# Antibody Fv variants against a Nectriaceae AA1-like domain-containing protein

The target is an AA1-like domain-containing protein from Nectriaceae.

Target sequence: MHAALLLLSALPSALALHSYSVPMNLRVAEADNDDPCVLPDDYHIVGYSSEAKSDGQTLSAFNFTFKDDTTNITTPCEFNSSSVSVPGNGTPRYLCDNNDIEFLWQDEERRLTMIQKVCPDTNGASAYEVAGGVRLWIKCPESGGACATNTTDYRALFVSLNPVMNPSRV

Starting Fv, with VH and VL each numbered sequentially: VH: QVQLQESGAGLVKPSETLSLTCGVAGGSIDNNYWSWIRQPPGKGLEWIGEILYGGSTRYNPSLKSRVTISVDTSKSQFSLKLSSVTAADTAVYYCARHPDDGFSPPFLDYWGQGTLVTVSS VL: DIQMTQSPSILSASVGDRVTITCRASQSVYGYLAWYQQKPGKAPTLVIYDSDFLQSGVPSRFSGTESGTEFTLTISSLQPDDFATYYCQQNMNIPWTFGQGTKLEIK

Folding the sequences together gives this model.
């Protein structure tokens, strides 16, 4: 169990003690009962399943379920050879079935970074996103094929809040 | 507790190859990235590259054409070779560990004490 | 490459002071940032990882924060052992780049 998990359990939401800094305009929005802006603290990666290429190191496919109980979102997420990244610069991002949830994967780090759009405006478009990553313990056969994990439920904190570079459609 | 110790020649002539070895004691070389970092006297830190215990390497693009990092798991050692050195390569060279235990992002949690390598002028 | 810019380059302070050192990344690093302390003639030591988690054995007077691409290291009550040079490092993308350092000196 990581220290990040224990930290989350000690930070009550009434004090707005997120593991990321929140600008004043979002603190005001979050406190307003009529505003749909909800800022989450953590998420779960449930049922991660993956398959490695013949080198036994590079994943050819993976899938999992993302769960965030704070915003009441549960969505399947999948990567395979047909996946198309969202437009943008930097490390490629991919959409989950819920378009407010994106991810990126770094094979050599065994690191999954989840990105969640938050605080929709009156048209339903979010101008902000939270992000946080988790390293997955993945053991793959040397010749490739189905990989194993050490748990079926990874918990991670959101640790970053940034403006969305390319806001998605409502 | 893991301990790291650099060794190698402290003086290298220009145009020759700088060669260092890092011994790993008090722990397994398995399941980790093993890194080389350098620091010119009075200057900041520069990541050179790293090797996974199985031999896969990653190098700083600025040095990639001159750098070779290798690992010998049977001796619990990893090595740095930097070819075609100049006075600009004079620095303290550190070996260090990036954990790869599946629970933390890469960071350098154990460092050797460092060894100064001077490129003679 | 992701550029890391630290400020100030030199910070003079007295024992007992609260000090803050800032590091700014040239792009999003998603909280993948570490802080190191280095004393003269010694190797760096890890203080903070993942922007705000203390490494084992580091005193609780050390803390980290992030806001967007700006990261801080704070020492709440400076002790004699804390005078050193501090470096941030991003570990989002290789090369794992360091800030240029902040030297914390006794006033």
């Amino acid at each position: 169990m990581h220290a990040a998990l224990l930290l989350l359990s000690a930070l009550p939401s009434a004090l707005a003690l997120h593991s990321y800094s929140v600008p004043m305009n979002l603190r005001v929005a979050e406190a307003d009962n009529d505003d749909p802006c909800v800022l989450p603290d953590d998420y779960h990666i449930v049922g991660y399943s993956s398959e490695a290429k013949s080198d036994g190191q590079t994943l050819s496919a993976f899938n999992f379920t993302f769960k965030d109980d704070t915003t009441n979102i549960t969505t399947p997420c999948e990567f395979n050879s047909s996946s198309v990244s969202v437009p943008g610069n930097g490390t490629p991002r991919y959409l989950c079935d819920n378009n407010d949830i994106e991810f990126l994967w770094q094979d050599e780090e065994r690191r999954l970074t989840m990105i969640q759009k938050v605080c929709p405006d009156t048209n339903g478009a979010s101008a902000y996103e939270v992000a946080g990553g988790v390293r997955l313990w993945i053991k793959c056969p040397e010749s490739g094929g189905a990989c194993a994990t050490n748990t079926t439920d990874y918990r991670a904190l959101f640790v970053s809040l940034n403006p969305v570079m390319n806001p998605s459609r409502v | 507790q893991v301990q790291l110790q650099e060794s190698g020649a402290g003086l290298v002539k220009p145009s020759e190859t700088l060669s260092l070895t890092c011994g790993v004691a008090g722990g397994s070389i398995d399941n980790n990235y093993w890194s080389w970092i350098r620091q010119p006297p009075g200057k900041g830190l520069e990541w050179i590259g790293e090797i996974l215990y199985g031999g896969s390497t990653r190098y700083n693009p600025s040095l990639k054409s001159r750098v070779t990092i290798s690992v010998d798991t049977s001796k619990s050692q990893f090595s740095l070779k930097l070819s075609s050195v100049t006075a600009a390569d004079t620095a303290v060279y550190y070996c260090a560990r990036h954990p790869d235990d599946g629970f933390s992002p890469p960071f350098l949690d154990y460092w050797g004490q460092g060894t100064l390598v001077t490129v003679s002028s | 490459d992701i550029q890391m810019t630290q400020s100030p380059s030199i910070l003079s302070a007295s024992v007992g002071d609260r000090v803050t050192i800032t590091c700014r990344a040239s792009q999003s690093v998603y909280g993948y940032l570490a802080w190191y302390q280095q004393k003269p003639g010694k190797a760096p030591t890890l203080v903070i990882y993942d922007s705000d988690f203390l490494q084992s054995g580091v005193p609780s007077r050390f803390s980290g924060t992030e806001s967007g691409t700006e990261f801080t290291l704070t020492i709440s009550s400076l002790q004699p052992d804390d005078f050193a040079t501090y470096y941030c490092q991003q570990n989002m993308n290789i090369p794992w780049t360091f800030g240029q350092g902040t030297k914390l000196e006794i006033k």

Nothing here is measured: every structure and every effect on binding is a computed prediction.

## Round 1: VH glycine 102 to tyrosine

Tyrosine at this CDR-H3 position is computed to be unfavorable against the starting design, the first incumbent. VH Gly102 only grazes target Arg135 and Leu136, and the variant cannot be placed reliably on the target. The loop may need glycine's flexibility or lack room for a ring.

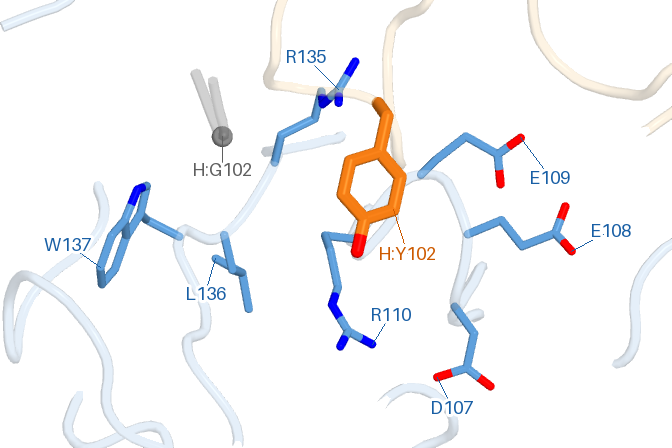
VH glycine 102 to tyrosine near target Arg135 and Leu136, with the old residue gray, the new orange and the target blue. Dashes in these pictures mark polar contacts in a single prediction; a bond that most other predictions lack is treated as absent in the text.

## Round 2: VH glycine 102 to methionine, VL glycine 31 to isoleucine

Replacing both glycines is computed to be unfavorable. VL Gly31, in CDR-L1, lies at the edge of target Val159 and Ser160, and no dependable pose emerges for the variant. Bulk at VH 102 may again be the trouble, but the two effects cannot be separated.

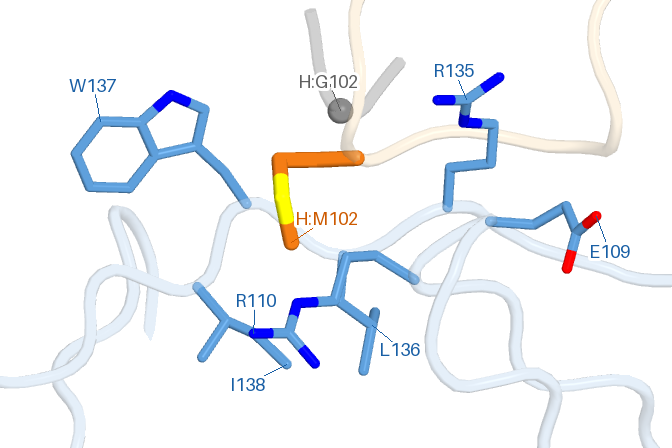
VH glycine 102 to methionine near target Arg135, Leu136 and Trp137.

## Round 3: VL tyrosine 32 to phenylalanine

Removing this CDR-L1 hydroxyl has an unfavorable computed effect. VL Tyr32 rests against target Arg111 and hydrogen-bonds to Thr113. Phenylalanine keeps the ring but cannot make that bond, and its placement is uncertain.

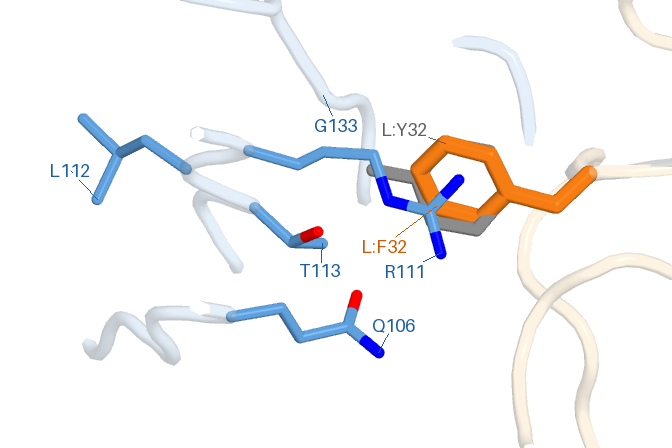
VL tyrosine 32 to phenylalanine beside target Arg111 and Thr113.

## Round 4: VL tyrosine 30 to lysine

Lysine here in CDR-L1 is computed to be unfavorable. VL Tyr30 hydrogen-bonds to target Arg93 and covers Leu104, Thr113, Ile115 and Ala131. The variant has no reliable pose; a flexible, charged chain probably suits this largely nonpolar patch poorly.

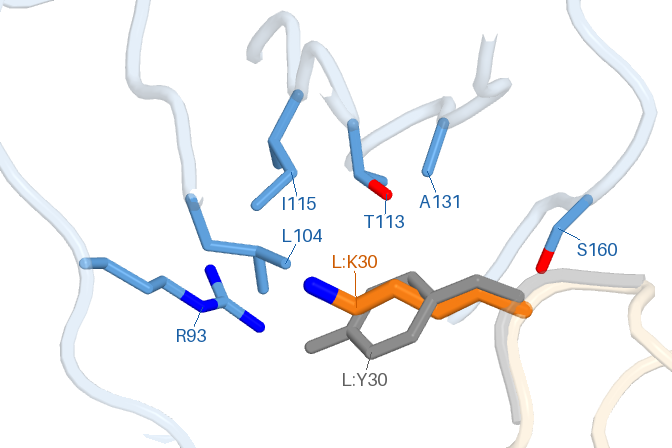
VL tyrosine 30 to lysine among target Arg93, Leu104 and Ile115.

## Round 5: VL tyrosine 30 to asparagine, VL methionine 92 to leucine

Together these replacements are computed to be unfavorable. VL Met92, in CDR-L3, shares target Leu104 with VL Tyr30, while its backbone bonds to target Gln106 and Arg111. Shorter side chains might leave that surface less covered, but the pose is unresolved and neither replacement is isolated.

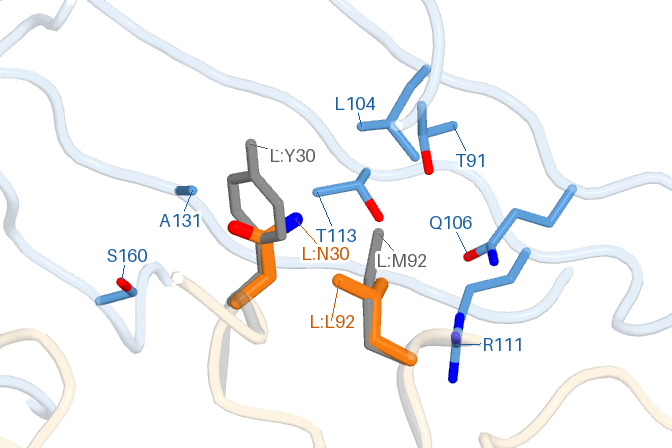
VL tyrosine 30 to asparagine and methionine 92 to leucine around target Leu104.

## Round 6: VL serine 28 to asparagine

The computed result for asparagine in this CDR-L1 position is unfavorable. VL Ser28 has no lasting target contact and the variant has no clear pose, so contacts do not explain the loss.

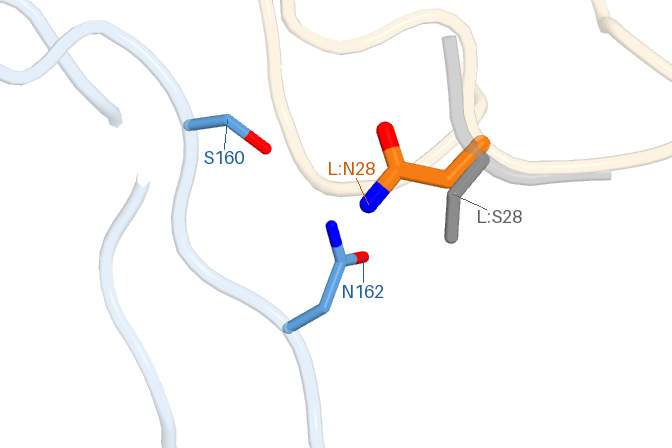
VL serine 28 to asparagine, with target Ser160 and Asn162.

## Round 7: VH glycine 55 to glutamate

Glutamate in CDR-H2 is computed to be favorable, giving a new incumbent. Neither residue touches the target consistently, so the benefit is presumably indirect. VH Phe103 gains contact with target Arg155, and VL Asp50 with target Val159. VH Arg58 gives up its packing against target Glu108 and its salt bridge to Glu109, and gains a hydrogen bond to the Glu108 backbone.

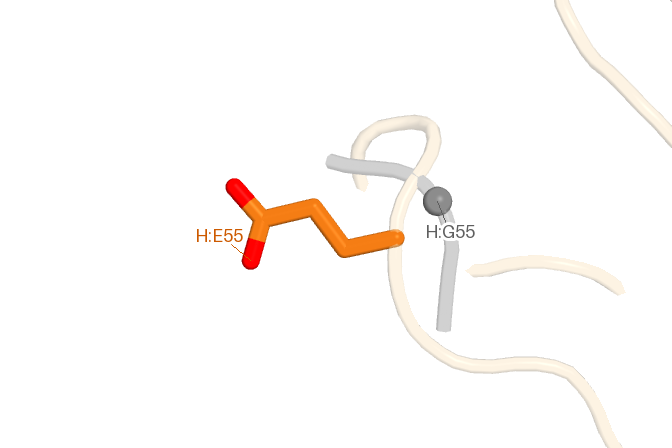
VH glycine 55 to glutamate, with no target residue near enough to draw.

## Round 8: VL tyrosine 32 to phenylalanine

On the new incumbent, phenylalanine is computed to be strongly unfavorable. VL Tyr32 now bonds to the backbone of target Gly133 as well as to Thr113. The variant cannot be confidently placed, perhaps because a full-sized ring covers those polar groups without offering them a partner.

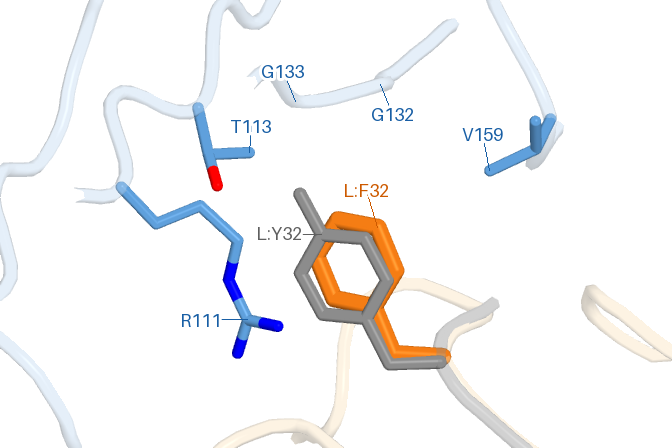
VL tyrosine 32 to phenylalanine beside target Arg111, Thr113 and Gly133.

## Round 9: VL tyrosine 30 to arginine

Arginine is computed to be highly unfavorable. The tyrosine lies against target Arg93, Leu104, Ile115 and Ala131, whereas the variant finds no settled pose. Like lysine, arginine would remove the ring and bring positive charge near target Arg93, a plausible double cost.

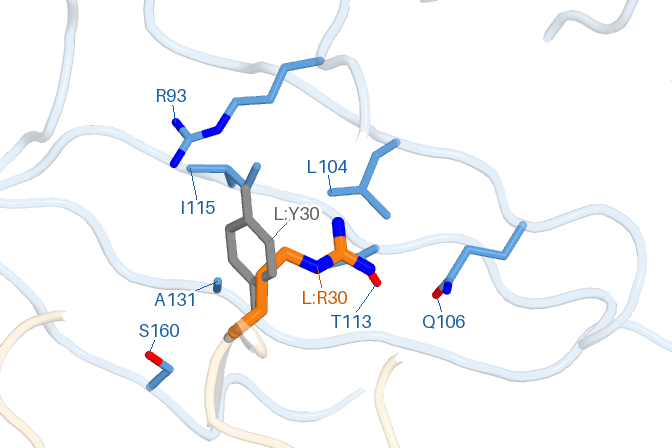
VL tyrosine 30 to arginine among target Arg93, Leu104 and Ala131.

## Round 10: VH aspartate 100 to glycine

The computed effect of glycine at this CDR-H3 site is strongly unfavorable. VH Asp100 forms a salt bridge with target Arg135 in the starting design but hardly reaches it in the incumbent, so direct contact explains little. The variant's pose is uncertain, and glycine may loosen the loop.

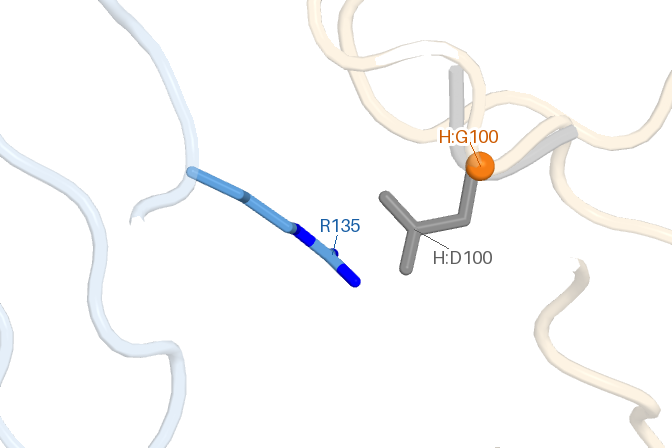
VH aspartate 100 to glycine near target Arg135.

## Round 11: VH arginine 58 to asparagine

Asparagine at this CDR-H2 position is computed to be favorable and joins VH Glu55 in the incumbent. The arginine hydrogen-bonds to the backbone of target Glu108, which asparagine merely brushes. These contacts do not account for the gain.

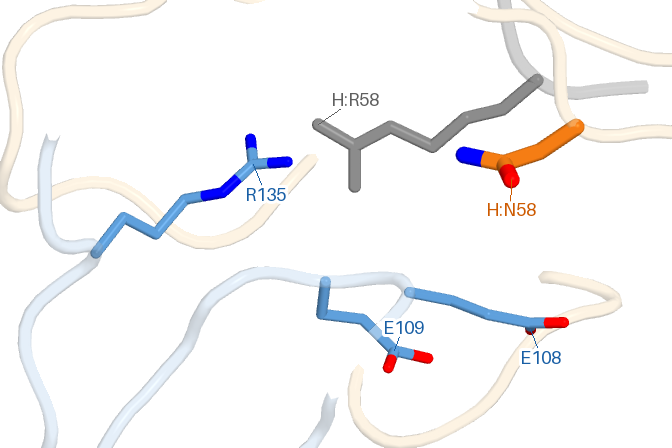
VH arginine 58 to asparagine near target Glu108, Glu109 and Arg135.

## Round 12: VH proline 105 to serine

Serine in CDR-H3 is computed to be favorable and is carried forward. Old and new residues both only skim target Arg111. Releasing proline's backbone constraint may help the loop settle, though no new contact shows this.

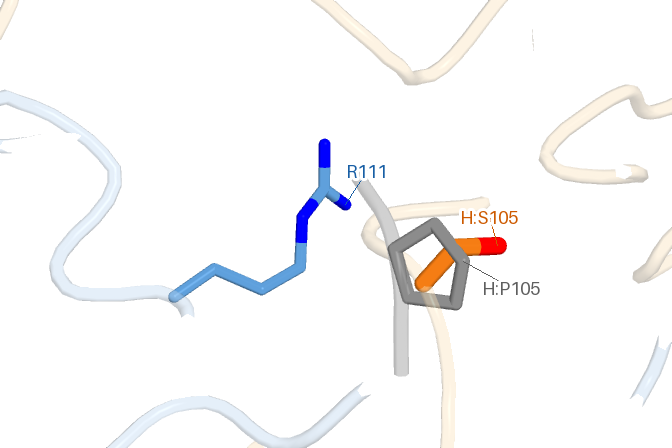
VH proline 105 to serine near target Arg111.

## Round 13: VH asparagine 58 to arginine

Restoring arginine is computed to be unfavorable, so asparagine stays. VH Asn58 scarcely meets target Glu108 and Arg135. Arginine bonds to the Glu108 backbone and forms a salt bridge with Glu109, while VL Glu66 gains contact with target Asn162. The cost of desolvating and ordering a long, charged side chain may outweigh these additions.

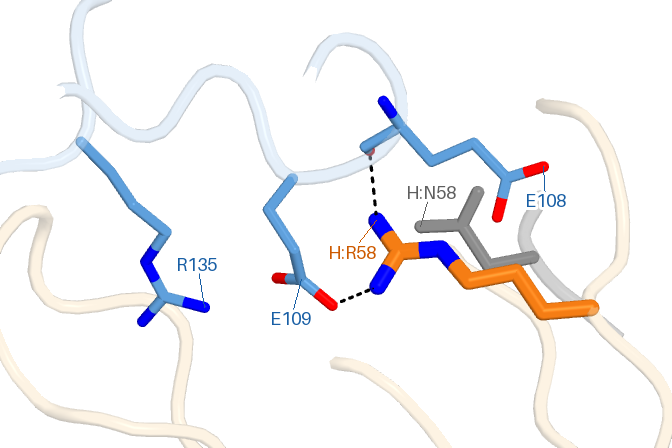
VH asparagine 58 to arginine near target Glu108 and Glu109.

## Round 14: VH tyrosine 33 to phenylalanine, VL methionine 92 to arginine

This pair is computed to be strongly unfavorable. In the incumbent, VH Tyr33 of CDR-H1 leans on target Arg135, and VL Met92 on target Leu104. No trustworthy pose results. Charge beside the leucine could be costly, but so could the lost hydroxyl.

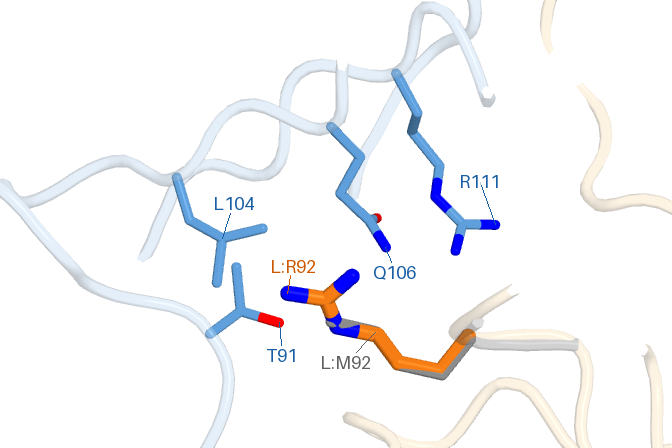
VL methionine 92 to arginine near target Leu104, Gln106 and Arg111.

## Round 15: VL tyrosine 30 to arginine

Arginine is again computed to be highly unfavorable, now on the updated incumbent. VL Tyr30 still holds target Arg93 and the adjoining nonpolar patch, and the variant again lacks a clear pose. The intervening VH replacements apparently do not relieve this dependence.

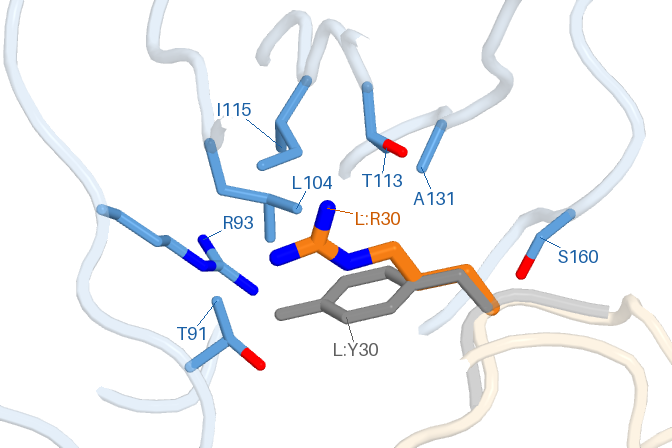
VL tyrosine 30 to arginine among target Arg93, Leu104 and Ile115.

## Round 16: VH phenylalanine 103 to tyrosine, VL phenylalanine 53 to tyrosine

Adding both hydroxyls is computed to be about neutral, and the incumbent stands. The VH ring, in CDR-H3, shifts from target Arg155 to Leu157. The VL ring, in CDR-L2, stays against target Ser19 and adds a bond to its backbone. Each replacement may be tolerated, or their effects may cancel.

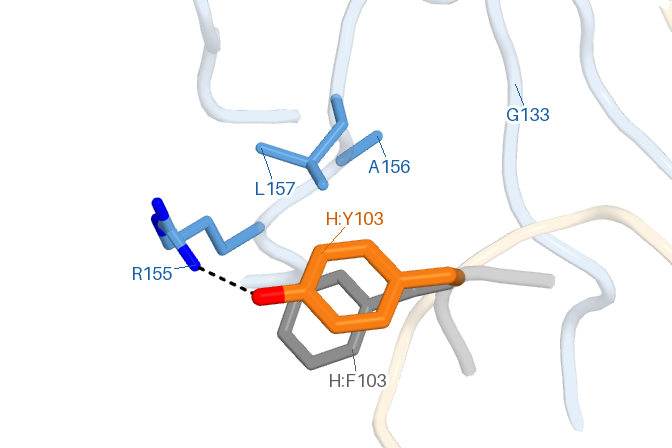
VH phenylalanine 103 to tyrosine near target Arg155 and Leu157.

## Round 17: VL tyrosine 32 to leucine, VL asparagine 93 to serine

The two replacements are computed to be favorable together, and both are kept. VL Leu32 loses tyrosine's bonds to target Thr113 and Gly133 and only grazes Arg111 and Val159. VL Ser93, in CDR-L3, preserves asparagine's bond to target Gln106.

Elsewhere, VL Gln27 and Ser28 engage target Asn89, and VH Asp101 meets target Met1. VL Asp50 and Glu66 stop packing against target Val159 and Ser160, respectively. Unlike phenylalanine, leucine may be small enough to let the Fv reseat, though neither replacement can be credited alone.

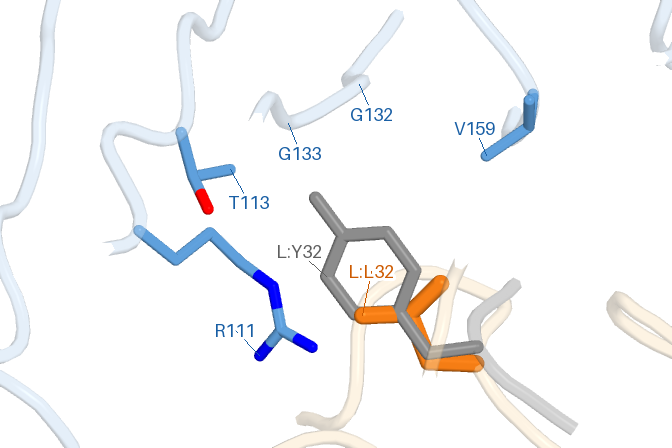
VL tyrosine 32 to leucine near target Arg111, Thr113 and Val159.

## The resulting design

The round 17 variant is the overall best: VH: QVQLQESGAGLVKPSETLSLTCGVAGGSIDNNYWSWIRQPPGKGLEWIGEILYGESTNYNPSLKSRVTISVDTSKSQFSLKLSSVTAADTAVYYCARHPDDGFSSPFLDYWGQGTLVTVSS VL: DIQMTQSPSILSASVGDRVTITCRASQSVYGLLAWYQQKPGKAPTLVIYDSDFLQSGVPSRFSGTESGTEFTLTISSLQPDDFATYYCQQNMSIPWTFGQGTKLEIK

It carries VH Glu55, Asn58 and Ser105 with VL Leu32 and Ser93. It is computed to be far more favorable than the start, with a confidently modelled interface.

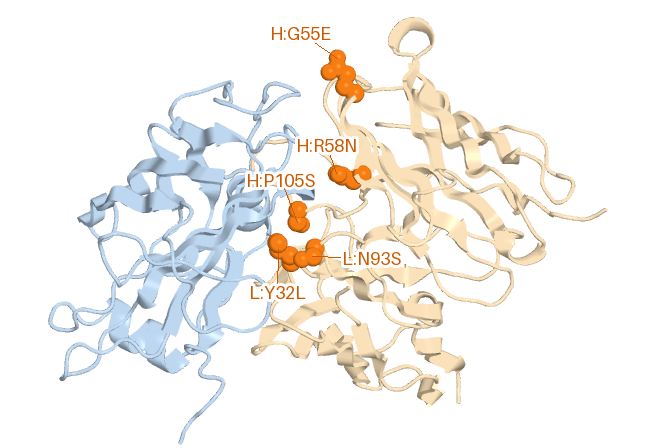
The final complex, with the target pale blue, the Fv pale orange and side chains differing from the start as orange spheres.

## What the target wants

The predictions favor tyrosine at VL 30, with a ring for target Leu104, Ile115 and Ala131 and a hydrogen bond to Arg93. Beside it, VL 91 to 94 bond to target Gln106, Glu109 and Arg111, mostly through their backbone. Nonpolar methionine is the supported choice at VL 92, although its alternatives appear only in pairs.

Around this core, VH Tyr33 and acidic Glu50 hold target Arg135, and aromatic VH Phe103 and VL Phe53 meet target Arg155 and Ser19, respectively. Polar VL Ser28, Asp52 and Glu66 bond in turn to target Asn89, Ser21 and Asn162.

The predictions also prefer glutamate at VH 55, glycine at VH 102, serine at VH 105, and VL Leu32 paired with Ser93. They disfavor positive charge at VL 30, phenylalanine at VL 32, bulk at VH 102, glycine in place of VH Asp100, and arginine in place of VH Asn58, despite the nearby target glutamates.